# Editing an antibody against subtilisin inhibitor 1

The target is subtilisin inhibitor 1, a protease inhibitor from flowering plants.

Target sequence: MAEEKQQGSISPQELASPTKTRWPELVGVSADEAEKKIKEDMPDAHIQVVPPNTPVTLDFRFNRVRLFVDESNKVIEAPTIG

The binder is an antibody Fv with this starting sequence: VH: QVQLVQSGAEVKKPGSSVKVSCKASGGSIRNYLISWVRQAPGQGLEWMGWIVAKLSMTNYAQKFQGRVIITADESSNTAYMELNSLKSEDTAVYYCAKLMELEDDDGETTFYAILDIWGQGTMVTVSS VL: DIVLTQTPLSLPVSLGDQASISCRSSQSNPLSNVDSSLHWYLQKPGQSPKLLIYKASNRFSGVPDRFSGSGSGTDFTLKISRVEAEDLGVYFCSQDTYSYRLTFGAGTKLELK

The site consists mainly of the loop from N53 to F62, flanked by T21, R22, the strand residues R64, R66 and F68, and E77 and T80 to G82. Binder residues carry H: (heavy) or L: (light) and are numbered sequentially along each chain; unprefixed residues are the target's.

Every structure and outcome here is computed, and none is measured. Each trial edits the running best, initially the starting design.

## Trial 1. H: F to Y at position 111

True or false: this CDR-H3 edit strengthens predicted binding.

Result: False; predicted binding is essentially unchanged, and the edit is dropped. Like phenylalanine, H:Y111 packs against F60 and F62 and shares a backbone hydrogen bond with F60. Its hydroxyl finds no target partner, and L:Y98 loses touch with V56.

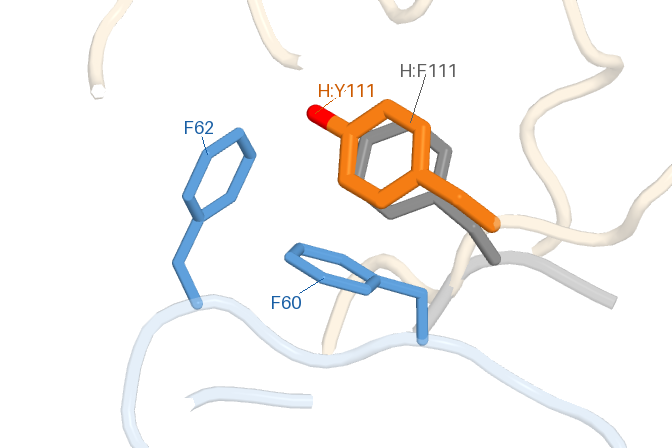
H: F to Y at position 111 beside F60 and F62, with the old side chain gray, the new one orange and target residues blue. Here and below, any dashes link polar atoms that lie close in one sampled model; the discussion ignores those that don't recur across predictions.

## Trial 2. H: V to F at position 52 and T to W at position 110

Following these edits, how does the binder compare with the running best?

Result: It is predicted to bind comparably, so neither stays. In CDR-H2, H:F52 meets F60 and F62 as valine does. In CDR-H3, H:W110 spreads across F60 to N63 but gives up threonine's D59 contact and hydrogen bond to R61. The H:D106 salt bridge to R61 also goes, as does packing of H:K54 on F62 and H:L55 on T21. The extra bulk seems only to trade contacts.

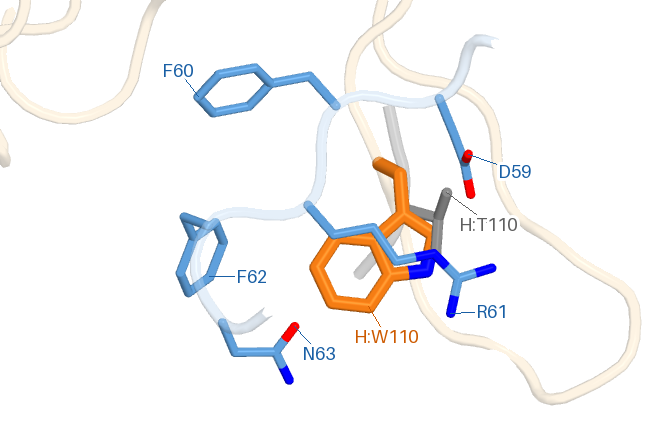
H: T to W at position 110, with target residues D59 to N63.

## Trial 3. H: A to V at position 113

Can this CDR-H3 edit be regarded as beneficial?

Result: Yes, it is predicted to help, and it enters the running best. Alanine only grazes L58, and valine makes no lasting target contact. Elsewhere, L:L31 gains a backbone hydrogen bond with V56 and L:Y98 packs against E77, while H:L55 leaves T21 and H:F111 stops packing on F60. The branched side chain may act indirectly, reshaping CDR-H3 so that the light chain seats better.

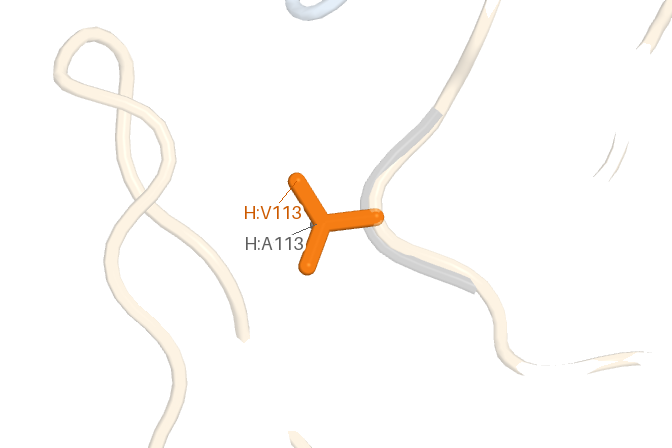
H: A to V at position 113 in superimposed designs, with no target residue close enough to draw.

## Trial 4. H: N to D at position 31 and V to A at position 113

Does this variant enhance binding?

Result: No, it reduces predicted binding and is set aside. Neither position holds the target before or after. H:L55 regains T21, H:F111 regains F60 and L:Y100 meets L58, but H:L33 loses F62 and L:Y100 its hydrogen bond to G82. Undoing the valine is a plausible cause, although the new charge in CDR-H1 may contribute.

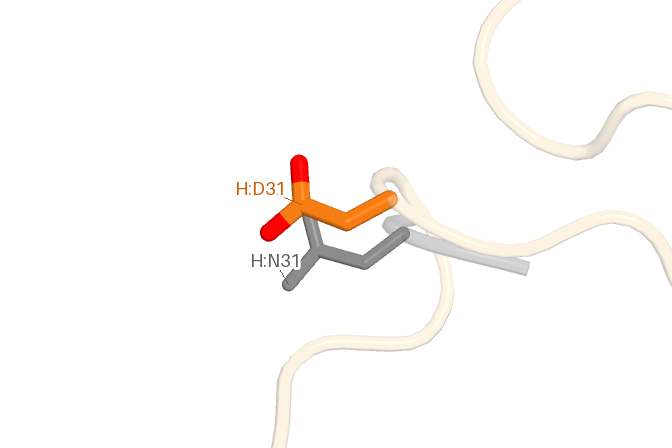
H: N to D at position 31, with no target residue close enough to draw.

## Trial 5. L: L to E at position 31 and Y to E at position 98

Do these edits leave binding intact?

Result: No, predicted binding is severely impaired, and both are discarded. In the running best, L:L31 of CDR-L1 pairs its backbone with V56, while L:Y98 of CDR-L3 packs on F68 and E77 and hydrogen-bonds to E77. The variant yields no reliable bound structure. Glutamates probably suit neither the nonpolar F68 nor the acidic E77, but the edits cannot be judged separately.

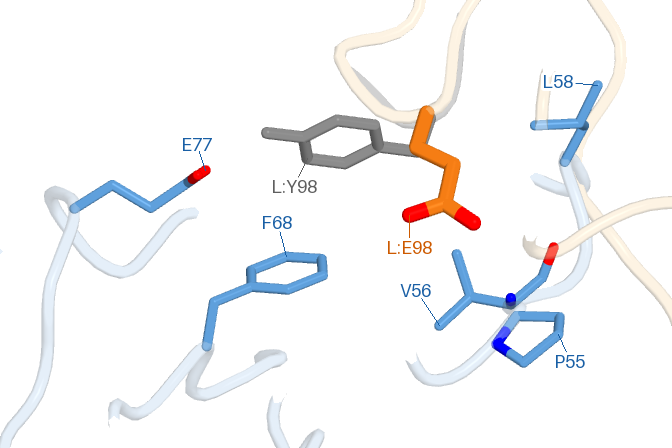
L: Y to E at position 98, overlaid on the earlier pose near P55, V56, L58, F68 and E77.

## Trial 6. H: Y to K at position 112 and L: Y to L at position 100

Claim: this variant binds better than the running best. Agree or disagree?

Result: Disagree; it is predicted to be about equal, and is not kept. In CDR-H3, H:K112 retains D59 and swaps tyrosine's packing on L58 for a backbone-directed hydrogen bond. In CDR-L3, L:L100 packs along L58 to F60 but forfeits hydrogen bonds to R66 and the backbones of D59 and G82. New contacts, including an H:T110 hydrogen bond to D59, may offset the losses.

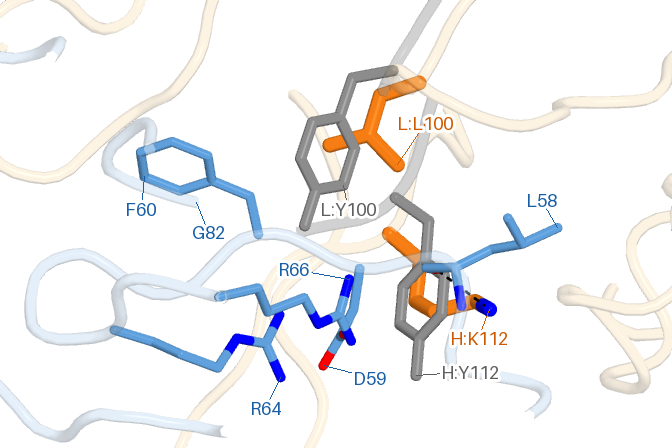
L: Y to L at position 100 and H: Y to K at position 112, with L58 to F60, R64, R66 and G82.

## Trial 7. L: S to R at position 32 and Y to W at position 98

True or false: this pair strengthens binding.

Result: False; predicted binding weakens, and the pair is dropped. In CDR-L1, L:R32 trades serine's contact with L58 for a salt bridge to E77. L:W98 still covers F68 and E77, but without tyrosine's hydrogen bond. Either loss may outweigh both the bridge and the hydrogen bonds H:T110 gains to D59 and F60.

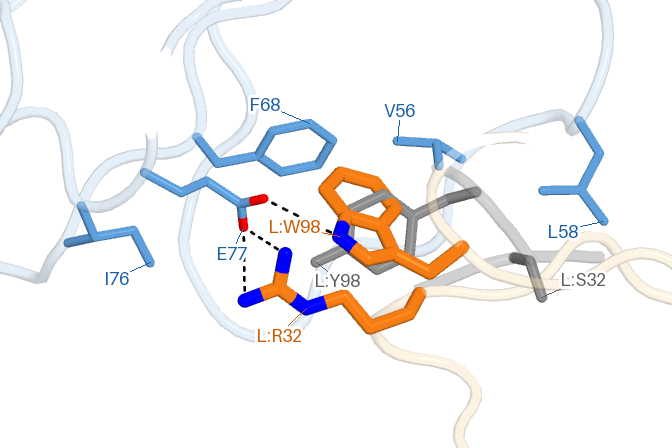
L: Y to W at position 98 and S to R at position 32, with V56, L58, F68, I76 and E77.

## Trial 8. H: L to R at position 55

Following this CDR-H2 edit, how does the binder compare with the running best?

Result: It is predicted to bind far worse, so leucine stays. H:L55 rests against F62 and I81, whereas arginine gives no dependable pose. This lone edit suggests that the nonpolar patch cannot accommodate a long, charged side chain.

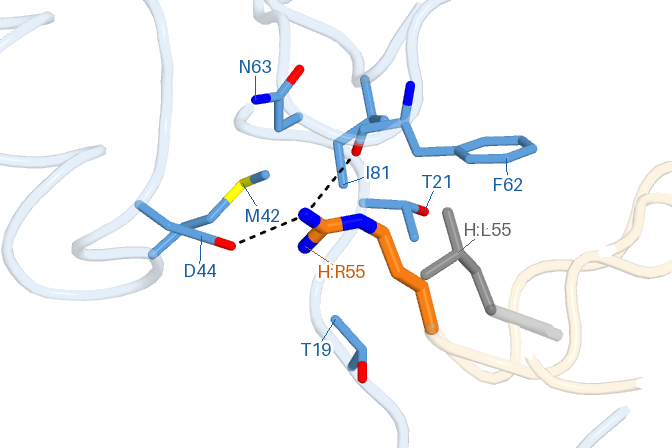
H: L to R at position 55, with nearby target residues including T21, F62 and I81.

## Trial 9. L: S to K at position 36 and Y to I at position 100

Can these edits be regarded as beneficial?

Result: No, they are predicted to be strongly detrimental and are discarded. Position L:36 makes no lasting contact either way. L:I100 merely brushes D59, losing tyrosine's hydrogen bonds and its packing on F60 and G82. L:L31 also loses its bond to V56. Since leucine keeps its packing in trial 6, isoleucine's shape may matter more than the missing hydroxyl, though the partner edits differ and lysine could be responsible.

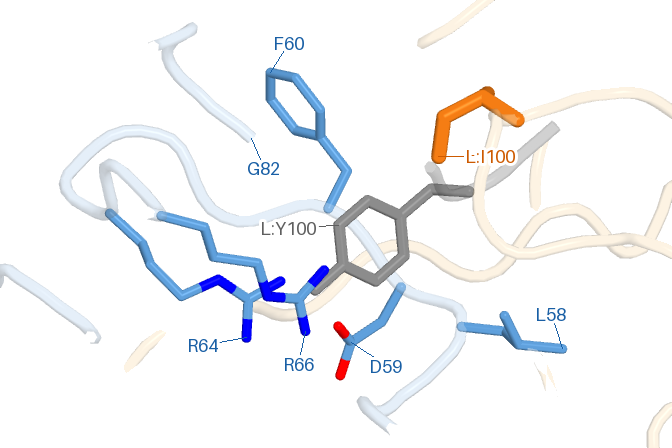
L: Y to I at position 100, with L58 to F60, R64, R66 and G82.

## Trial 10. L: S to Y at position 99

Does this CDR-L3 variant enhance binding?

Result: No, it reduces predicted binding, and serine remains. Serine has no lasting target contact, while tyrosine packs against E77 and hydrogen-bonds to it. Meanwhile H:T110 slips off R61. The contacts do not clearly explain the decline.

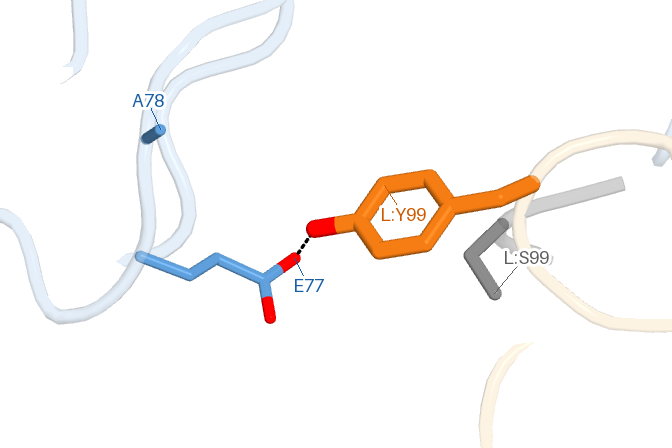
L: S to Y at position 99, beside E77 and A78.

## Trial 11. H: T to D at position 58

Does this CDR-H2 edit leave binding intact?

Result: No, it impairs predicted binding and is dropped. The backbone of H:T58 hydrogen-bonds to R22; with aspartate, that bond disappears and no salt bridge replaces it. Threonine may help hold the backbone in position.

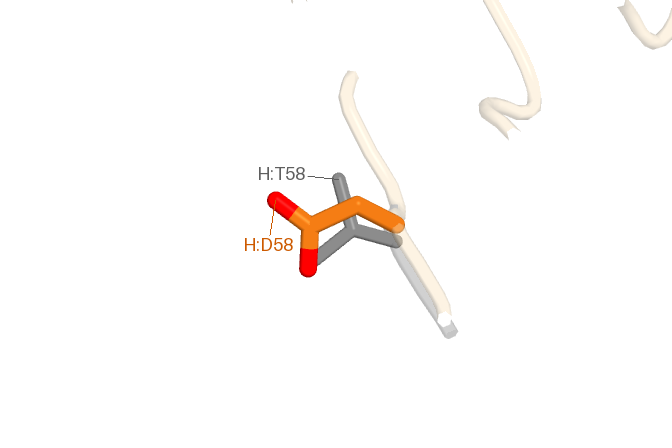
H: T to D at position 58, with no target residue close enough to draw.

## Trial 12. H: K to R at position 54 and T to V at position 110

Claim: this variant binds better than the running best. Agree or disagree?

Result: Agree, it is predicted to bind better, and both edits carry forward. In CDR-H2, H:R54 packs on F62 as lysine does, and H:V110 keeps threonine's contacts with D59 and R61. Arginine's flat guanidinium may suit the aromatic ring, and valine removes a hydroxyl that has no steady target partner in the preceding design. The unchanged contacts cannot show which edit helps.

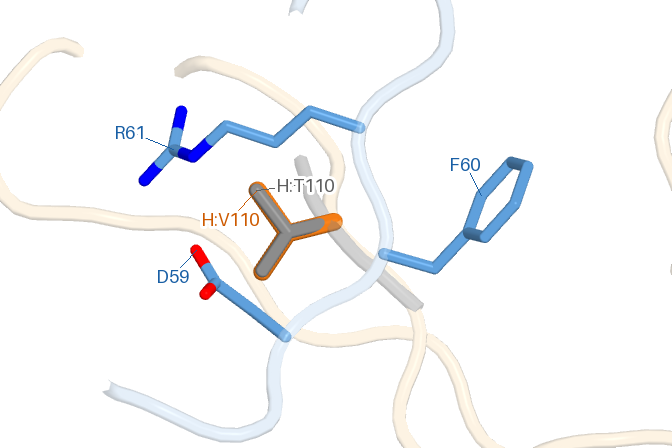
H: T to V at position 110 in superimposed designs, with D59, F60 and R61.

## Trial 13. H: S to T at position 56

True or false: this CDR-H2 edit strengthens binding.

Result: False; predicted binding is essentially unchanged, and serine stays. Neither residue holds the target, so the extra methyl group apparently has little to offer.

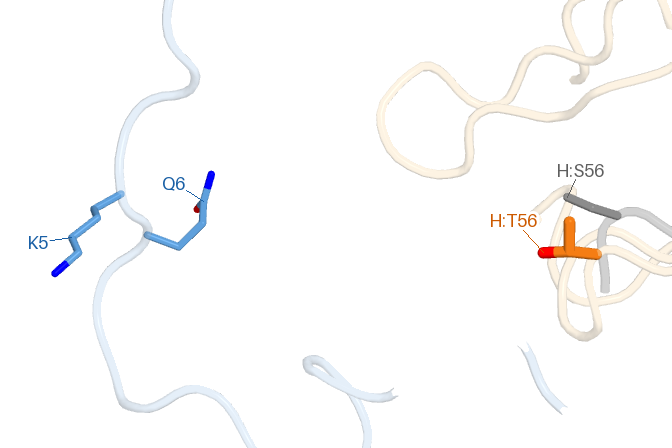
H: S to T at position 56, near K5 and Q6.

## Trial 14. H: L to I at position 33

Following this CDR-H1 edit, how does the binder compare with the running best?

Result: It is predicted to bind better and becomes the running best. Leucine touches F60 and F62, isoleucine only F60, and H:W50 loses F60 as well. These losses do not explain the gain; isoleucine may simply fit F60 or the surrounding binder more comfortably.

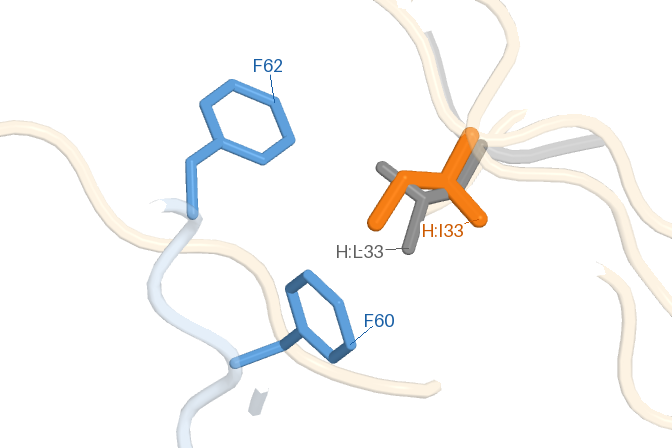
H: L to I at position 33, beside F60 and F62.

## Trial 15. H: Y to L at position 112 and L: L to R at position 31

Can these edits be regarded as beneficial?

Result: No, they are predicted to be strongly detrimental, and neither is kept. H:L112 retains L58 but loses D59. L:R31 keeps F68 and the backbone bond to V56, and forms a salt bridge with E77 while leaving N53. L:V34 comes off P55 and V56, and H:T58 loses R22. Added heavy-chain packing on F60 and F62 apparently cannot compensate, and either edit may be responsible.

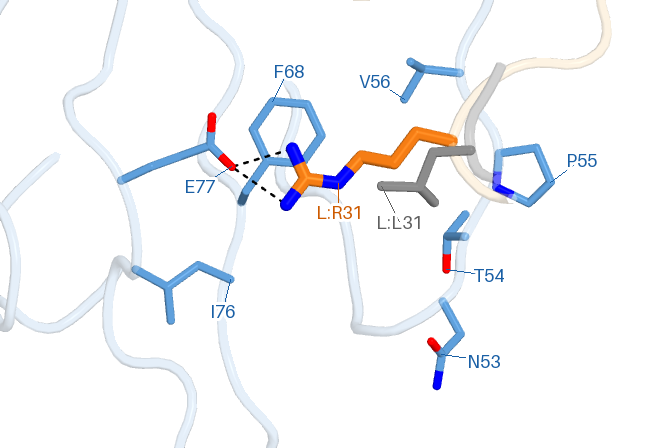
L: L to R at position 31, with N53 to V56, F68, I76 and E77.

## Trial 16. L: D to E at position 35

Does this CDR-L1 variant enhance binding?

Result: No, predicted binding is about the same, and aspartate remains. Both acids pack against T57 and L58 and hydrogen-bond to the L58 backbone, so the extra length seems tolerated.

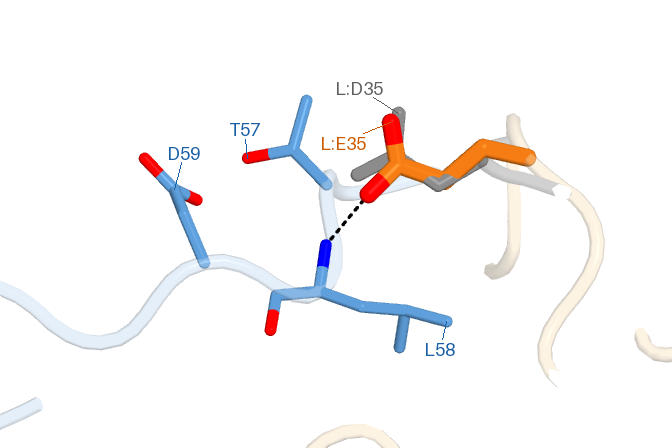
L: D to E at position 35, beside T57, L58 and D59.

## What this target wants from a binder

The overall best, from trial 14, is predicted to bind far better than the start, with a confidently modelled interface. Its edits all lie in the heavy chain: L to I at position 33, K to R at position 54, T to V at position 110 and A to V at position 113.

Its sequence is: VH: QVQLVQSGAEVKKPGSSVKVSCKASGGSIRNYIISWVRQAPGQGLEWMGWIVARLSMTNYAQKFQGRVIITADESSNTAYMELNSLKSEDTAVYYCAKLMELEDDDGETVFYVILDIWGQGTMVTVSS VL: DIVLTQTPLSLPVSLGDQASISCRSSQSNPLSNVDSSLHWYLQKPGQSPKLLIYKASNRFSGVPDRFSGSGSGTDFTLKISRVEAEDLGVYFCSQDTYSYRLTFGAGTKLELK

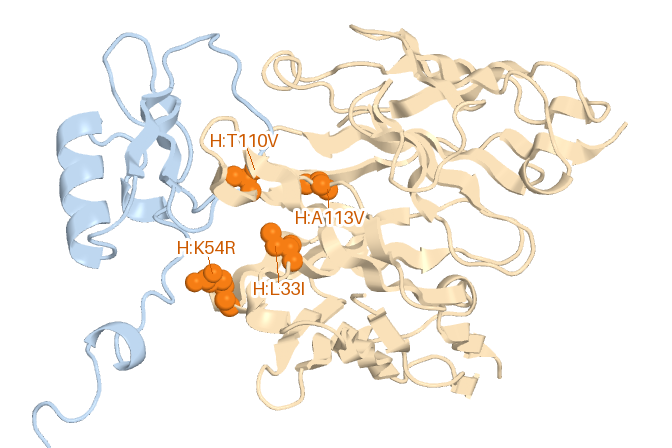
The final complex, with the target pale blue, the binder pale orange and side chains that differ from the start as orange spheres.

The predictions favor largely nonpolar cover for F60, F62 and I81, supplied by H:I33, H:V52, H:L55, H:M57 and an aromatic residue at H:111. They favor H:R54 and H:V110 as a pair, and valine at H:113 despite its lack of contact. In the final model, acidic H:D104 and H:E108 bridge to R61.

Hydrogen bonds to the target's loop backbone come from L:L31 at V56, an acid at L:35 at L58, and H:F111 at F60. The predictions also favor keeping H:T58 by R22 and L:Y98 against F68 and E77. H:Y112 and L:Y100 flank D59, though lysine and leucine together are tolerated there.

They disfavor arginine at H:55, aspartate at H:58 and, within paired edits, charge at L:31 or isoleucine at L:100. Reaching for E77 with new side chains is also unpromising: every variant that adds a salt bridge or hydrogen bond to it is predicted to bind worse.